A binder for this site on ADAM10 (disintegrin and metalloproteinase domain-containing protein 10) faces a mixed chemical problem. The surface offers an exposed strand edge, aromatic and aliphatic patches, and charged side chains that must trade water for suitable partners. All structures and outcomes here are computed, so experiments might show something different.

The target sequence: MYLSSTSFSSQFNICQYGNPLNKYIRHYEGLSYNVDSLHQKHQRAKRAVSHEDQFLLLDFHAHGRQFNLRMKRDTSLFSDEFKVETSNKVLDYDTSHIYTGHIYGEEGSFSHGSVIDGRFEGFIQTRGGTFYIEPAERYIKDRILPFHSVIYHEDDIRNRSASYDFASQ

The starting 76-residue minibinder, our first working design: MRLRFSVPLSEDEEVRVTVVISEAEAAERPAVGQTLHVDGYVVYFLFDLRTREAEALVRDLRTGKPSLKDVDVEID

This is the structural model for those sequences.
């Protein structure tokens, strides 16, 4: 008996084939939450010199569940000793839009990412695994979309080695 | 607490990140996260402070390929 997400009863559902994003990500959903609202919340948080610890709220439904994100600017990790280096270069990394938080009502959850132009890009660790959120135009450039971002689960990533890149696929 | 992460980007490229976090802050948060845009890659990094396990998703923007990476973390 198939008790996976693709059980026999789900074989007659459109989710049986998934919704592939590209050849590496076999299922995704679009996100269309209000970018102007999130942008304004971020600009308010960025302007606030007060020490008010207000959560930036981001709510959406995806992958059969509600995500109620509660996030704050992540200022504790970006002390003077924070560094990002490549090829022996220290990068001048902009941290002004970095947020960290959790899912309201889910203990042990963790979210981290950036809010740029009213869009969250990053990841959300849940009891059911980790979800990634990216701008939709990173993947889909050839049409107008009814969503601005994509969200996919870690299990929907085709975990291929470099040898896959040499295959004619 | 000083955390040093080395995340492989390709066969011969990596990004290294240094984070210093106080003991009080480490006790209050479940994890350390990073979202980095580096030289045609996007890196989503997670270090679980309870389990001391780390992982990263590295996305190659040229090919669209994401790769899950085990990440070495030095703690001092």

## Design 1

Binder Arg16 pairs its backbone with target Glu85 and forms a salt bridge to it, Asp48 grazes target Gln125, and Lys65 rests on target Tyr24. What do p.Arg16Lys, p.Asp48Glu and p.Lys65Asp together do to binding?

Result: Predicted binding becomes much weaker. The model cannot place the binder reliably, and no single change can be blamed.

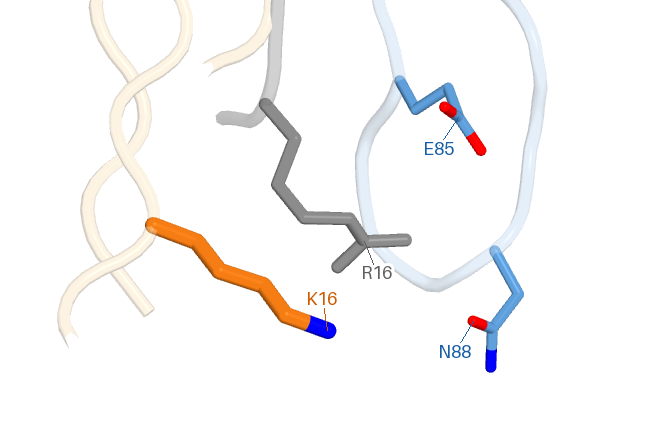
The change p.Arg16Lys overlaid on the earlier pose near Glu85 and Asn88, with the old side chain gray, the new orange and target residues blue. Dashes in these pictures mark polar contacts in a single prediction; the text goes by what most predictions agree on, which may be fewer bonds.

## Design 2

Binder Val38 contacts target Leu91, while Glu14 brushes target Glu85 and Thr86, and Phe45 brushes target Phe123. Are p.Glu14Ala, p.Val38Ala and p.Phe45Leu good or bad for binding?

Result: Very bad, by prediction, leaving no dependable pose. Shrinking Val38 may cost hydrophobic contact, but that change is not tested alone.

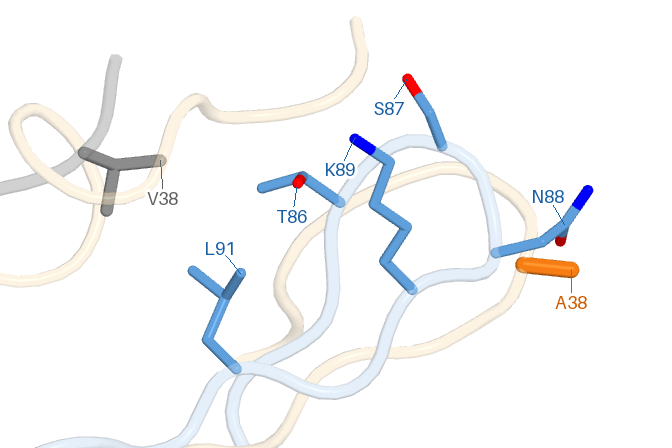
The change p.Val38Ala overlaid on the earlier pose near target Lys89 and Leu91.

## Design 3

Besides Glu14's light contacts, binder Val20 meets target Glu81, and Leu46 meets target Phe110, Phe123 and Gln125. Would a variant with p.Glu14Ser, p.Val20Ile and p.Leu46Ile be preferred over the working design?

Result: No; neither is predicted to bind better. Both isoleucines keep the old partners, and Ser14 also skims target Ser87. Similar hydrophobic shapes seem acceptable, but the working design stays.

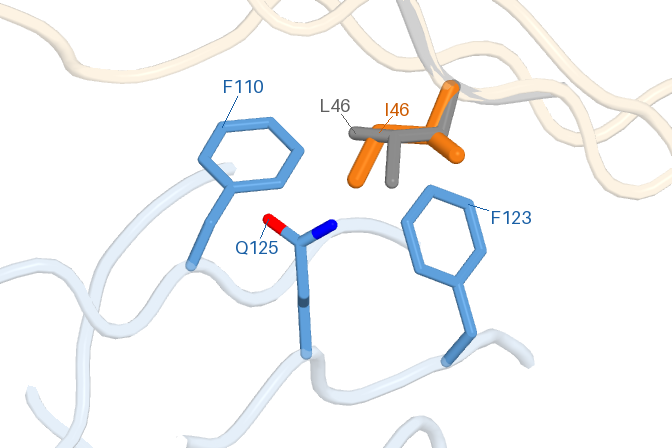
The change p.Leu46Ile beside target Phe110, Phe123 and Gln125.

## Design 4

Binder Phe45, in the fourth strand, makes only marginal contact with target Phe123. Is p.Phe45Leu alone an upgrade?

Result: Yes, a predicted upgrade, and it is carried forward. Leu45 remains peripheral. Binder Leu36 gains contact with target Val84, while Arg29 leaves target Leu77. Direct contacts do not explain the gain; the binder's own packing may adjust.

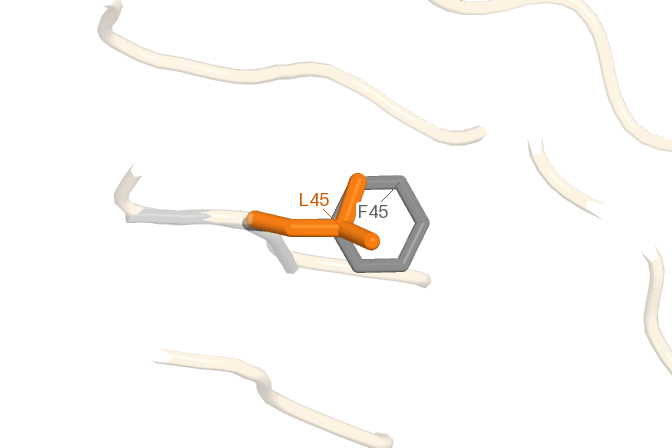
The change p.Phe45Leu, with no target residue close enough to draw.

## Design 5

Binder Thr35, in the third strand, hydrogen-bonds through its backbone to target Tyr93 and His112. Is p.Thr35Lys bad news for binding?

Result: No, the prediction is good news, and the change is kept. Lys35 retains those bonds, adding a hydrogen bond to target Ser114 and a salt bridge to Glu121, which binder His37 releases. The added contacts may help, though this does not establish that charge is needed.

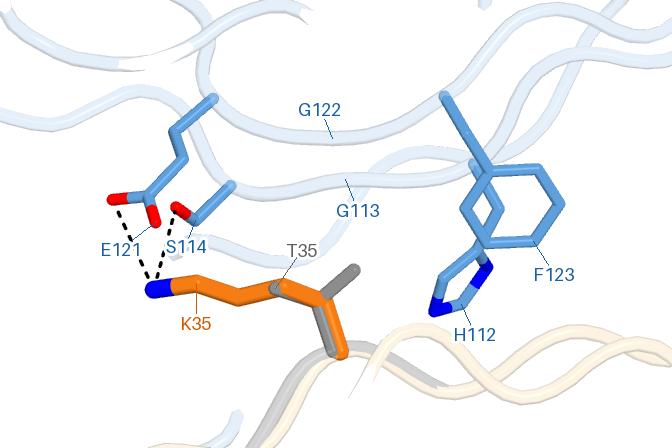
The change p.Thr35Lys near target His112, Ser114 and Glu121.

## Design 6

Binder Val19 touches target Leu77 and Phe82. Gln34 touches target Phe82 and bonds through its backbone to His112, while Arg59 engages target Glu134 and Tyr139. How do p.Val19Met, p.Gln34Ala and p.Arg59Ala affect binding?

Result: Predicted binding becomes stronger, and all three join the working design. Met19 keeps Phe82, Ala34 keeps the backbone bond, and Ala59 has no lasting partner. Binder Val17 now also reaches Phe82. Better hydrophobic fit there may outweigh Arg59's lost salt bridge, but the credit cannot be divided.

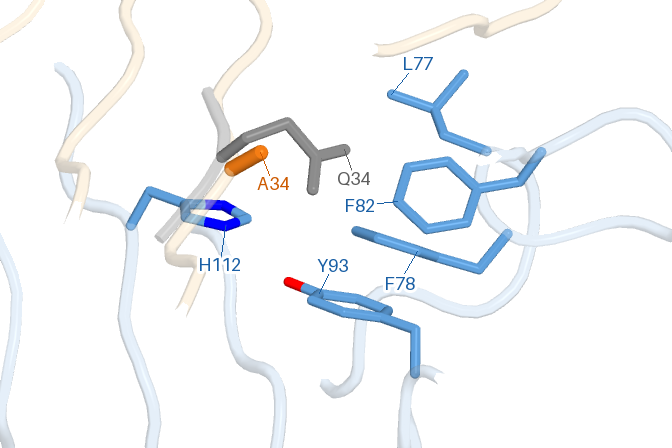
The change p.Gln34Ala near target Phe82, Tyr93 and His112.

## Design 7

Binder Gly64, in the sixth strand, makes a backbone hydrogen bond to target Asn22. Good or bad for binding: p.Gly64Asp?

Result: Very bad in the model, which finds no convincing placement. This position may need glycine's small size or backbone freedom.

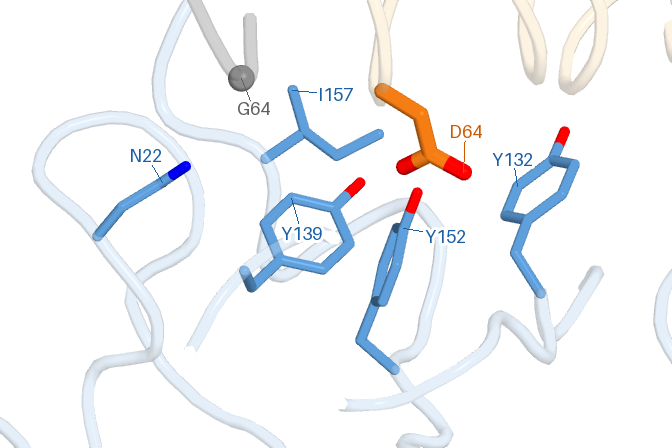
The change p.Gly64Asp overlaid on the earlier pose near target Asn22, Tyr139 and Tyr152.

## Design 8

Binder Lys35 now engages target Tyr93, Ser114 and Glu121. Would p.Lys35Val be preferred over the working design?

Result: No; predicted binding is about equal, and lysine stays. Val35 keeps the backbone bond to Tyr93 and meets target Phe123, while binder His37 regains Glu121. These contacts apparently compensate for the salt bridge.

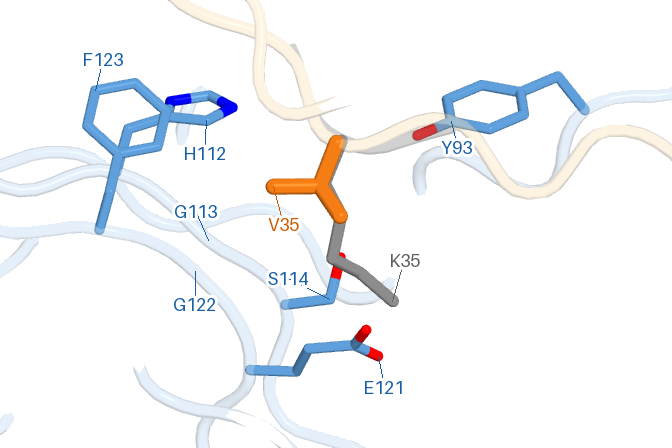
The change p.Lys35Val near target Tyr93, Ser114, Glu121 and Phe123.

## Design 9

Binder Val15, in the second strand, lies against target Thr86. Is p.Val15Asn an upgrade?

Result: No, a large predicted downgrade, with no trustworthy pose. Asparagine is polar and less suited to strands than valine, so it may unsettle the pairing with the target's strand edge.

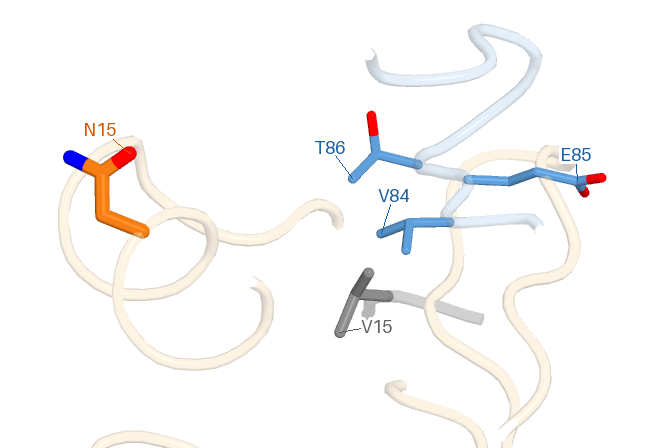
The change p.Val15Asn overlaid on the earlier pose near target Val84, Glu85 and Thr86.

## Design 10

Binder Tyr44, in the fourth strand, hydrogen-bonds to target Glu121 and Arg138 and nestles against Gly122, Phe123, Tyr132 and Glu134. Does p.Tyr44Ala spell trouble for binding?

Result: Yes, predicted binding weakens. Ala44 retains only Phe123 and Tyr132. Tyrosine probably suits this mixed patch because its ring fills space while its hydroxyl serves polar neighbors.

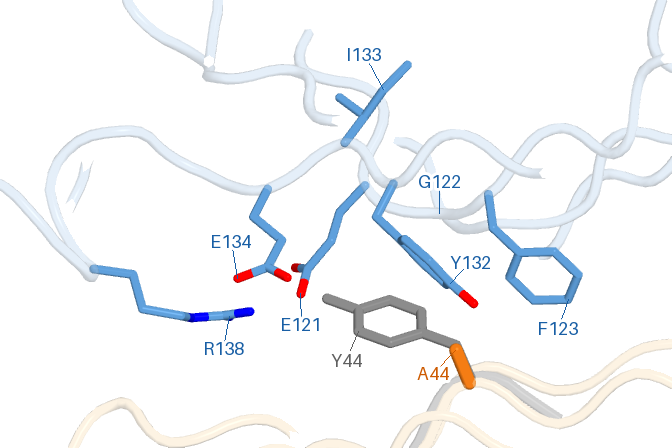
The change p.Tyr44Ala among target Glu121, Phe123, Tyr132 and Arg138.

## Design 11

Binder Lys65, in the sixth strand, leans on target Tyr24. What consequence does p.Lys65Arg have?

Result: Essentially none for predicted binding, so lysine remains. Arg65 keeps the contact, plausibly because either long side chain can lie along the ring.

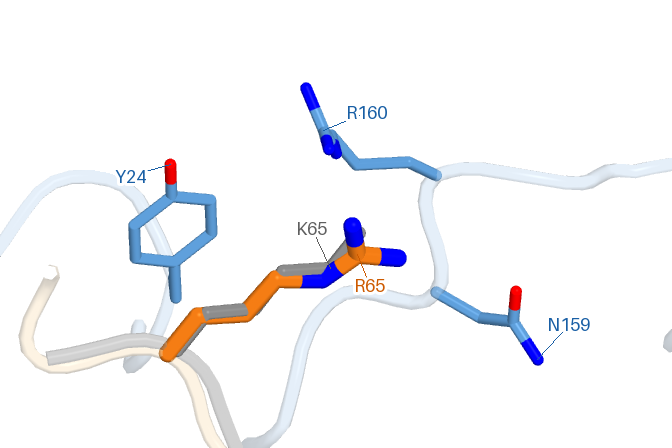
The change p.Lys65Arg beside target Tyr24, Asn159 and Arg160.

## Design 12

Binder Arg16 holds target Glu85 and now also bonds to Ser87's backbone. Val32 touches target Leu77, and Glu55 sits near the like-charged target Glu154. Are p.Arg16Lys, p.Val32Asn and p.Glu55Asp good or bad together?

Result: Bad, according to the prediction. Lys16 keeps only the backbone pairing, Asn32 trades Leu77 for a glancing contact with target Phe110, and Asp55 has no steady partner. Binder Pro30 and Leu46 lose Phe110. Both polar and hydrophobic losses may contribute.

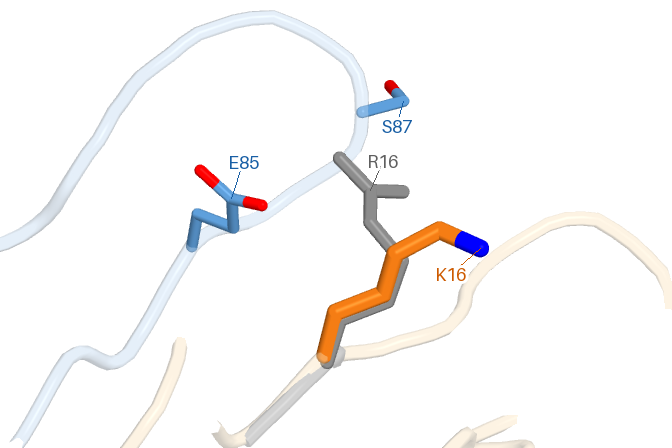
The change p.Arg16Lys beside target Glu85 and Ser87.

## Design 13

Binder Glu14, in the second strand, only brushes target Glu85 and Thr86. Would p.Glu14Tyr be preferred?

Result: No, the working design is predicted to bind far better. Tyr14 reaches target Ser87, but binder Ala34 and Lys35 lose hydrogen bonds to target His112 and Ser114. Since serine was tolerated in Design 3, bulk may be the problem, though the contacts hardly explain so large a loss.

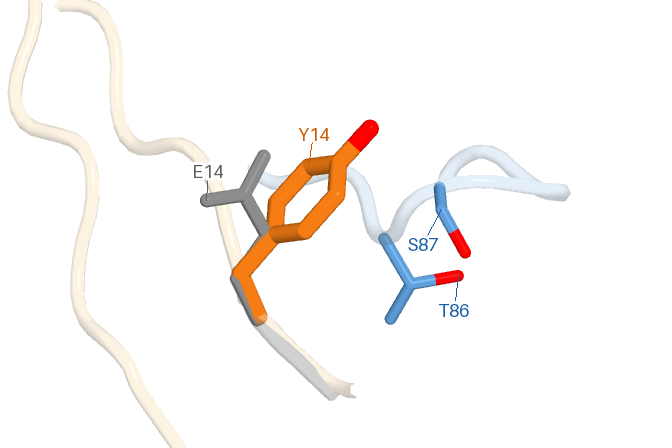
The change p.Glu14Tyr beside target Thr86 and Ser87.

## Design 14

Binder Leu57, in the fifth strand, sits against target Tyr132 and Tyr152. Is p.Leu57Phe an upgrade?

Result: No, a steep downgrade in predicted binding. The binder shifts, Phe57 finds no stable contact, and binder Val17 loses target Phe82. The rigid ring probably does not fit leucine's space.

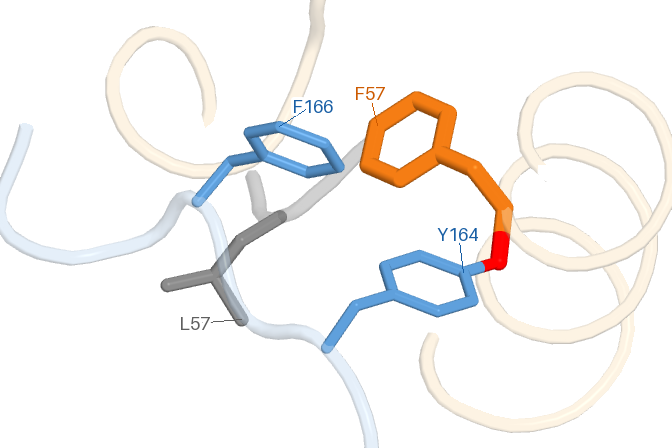
The change p.Leu57Phe, with the old binder overlaid on the new pose, near target Tyr164 and Phe166.

## Design 15

Binder Glu25, in the helix, hydrogen-bonds to target Ser76 near the like-charged Asp74. Is p.Glu25Arg bad news?

Result: Yes, very bad news for predicted binding, and the pose becomes uncertain. Although a positive charge might complement Asp74, it could cost the Ser76 bond or repel binder Arg29, which already pairs with Asp74.

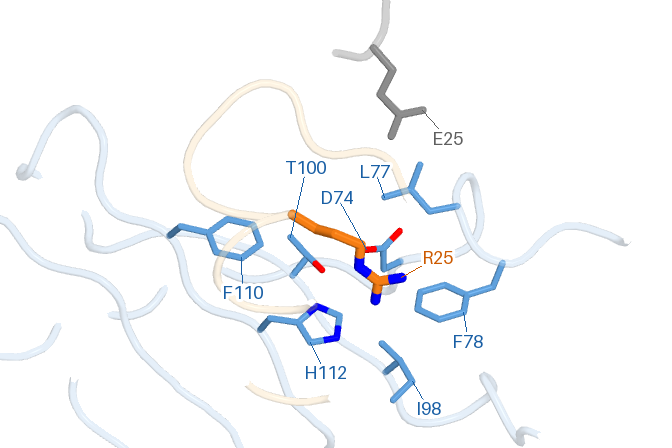
The change p.Glu25Arg overlaid on the earlier pose near target Asp74, Leu77 and Phe110.

## Design 16

Binder Glu25 bonds to target Ser76, Ala31 touches target Phe110, and Leu57 meets target Tyr132 and Tyr152. What follows from p.Glu25Lys, p.Ala31Leu and p.Leu57Ile?

Result: Predicted binding becomes much weaker, without a reliable pose. The charge reversal echoes Design 15, but crowding at position 31 or altered branching at 57 could also matter.

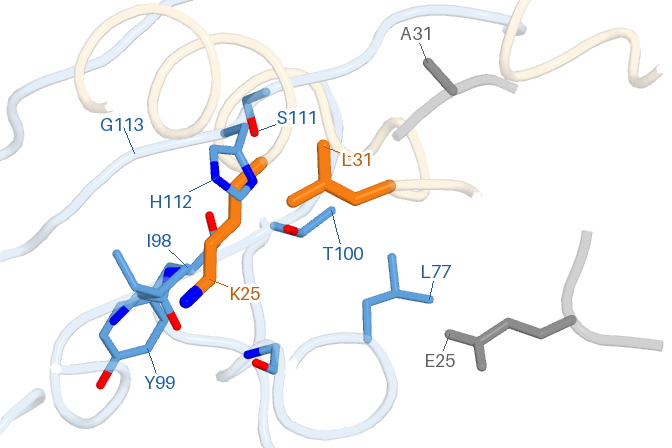
The changes p.Glu25Lys and p.Ala31Leu overlaid on the earlier pose near target Asp74, Leu77 and His112.

## Design 17

Binder Lys65 contacts target Tyr24 and directly follows Gly64. Good or bad for binding: p.Lys65Pro?

Result: Very bad, as modelled. Pro65 still touches Tyr24, but Gly64 loses its bond to target Asn22, and the Ala34 and Lys35 bonds to target His112 and Ser114 disappear. Proline probably distorts a backbone that lysine and arginine both accommodate.

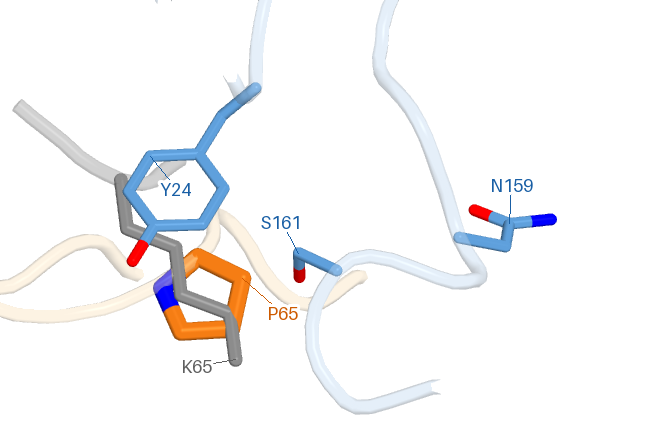
The change p.Lys65Pro near target Tyr24, Asn159 and Ser161.

## What the target wants

The best design overall is Design 6, carrying p.Val19Met, p.Gln34Ala, p.Thr35Lys, p.Phe45Leu and p.Arg59Ala. It has a confidently modelled interface and is predicted to bind far better than the start.

Its sequence: MRLRFSVPLSEDEEVRVTMVISEAEAAERPAVGAKLHVDGYVVYLLFDLRTREAEALVADLRTGKPSLKDVDVEID

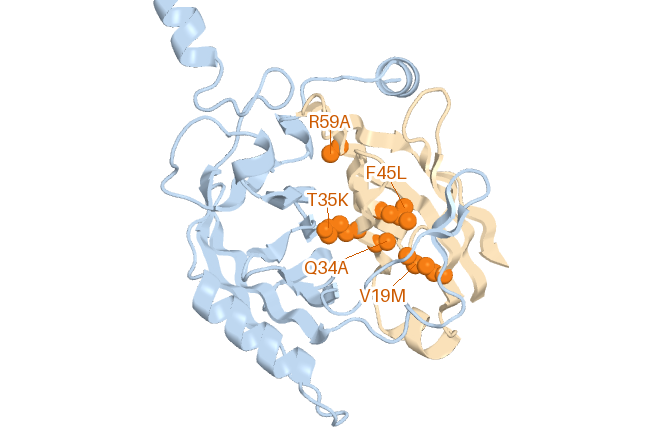
The final complex, with the target pale blue, the binder pale orange and side chains differing from the start as orange spheres.

The predictions favor preserved backbone bonds: binder positions 16 and 18 with target Glu85 and Lys83, positions 33 to 35 with target His112 and Tyr93, and Gly64 with target Asn22. Around these they favor closely fitting hydrophobic side chains, including Val15 on target Thr86, Val17 and Met19 on target Phe82, leucine or isoleucine at 46 on target Phe110 and Phe123, and Leu57 against target Tyr132 and Tyr152.

The binder's mixed and polar contacts appear best served by Tyr44, Glu25 and, less certainly, Arg16. Position 35 accepts lysine or valine, position 65 accepts lysine or arginine, and peripheral position 45 prefers leucine to phenylalanine. The predictions argue against large rings at binder positions 14 and 57, asparagine at 15, positive charge at 25, alanine at 44, aspartate at 64 and proline at 65.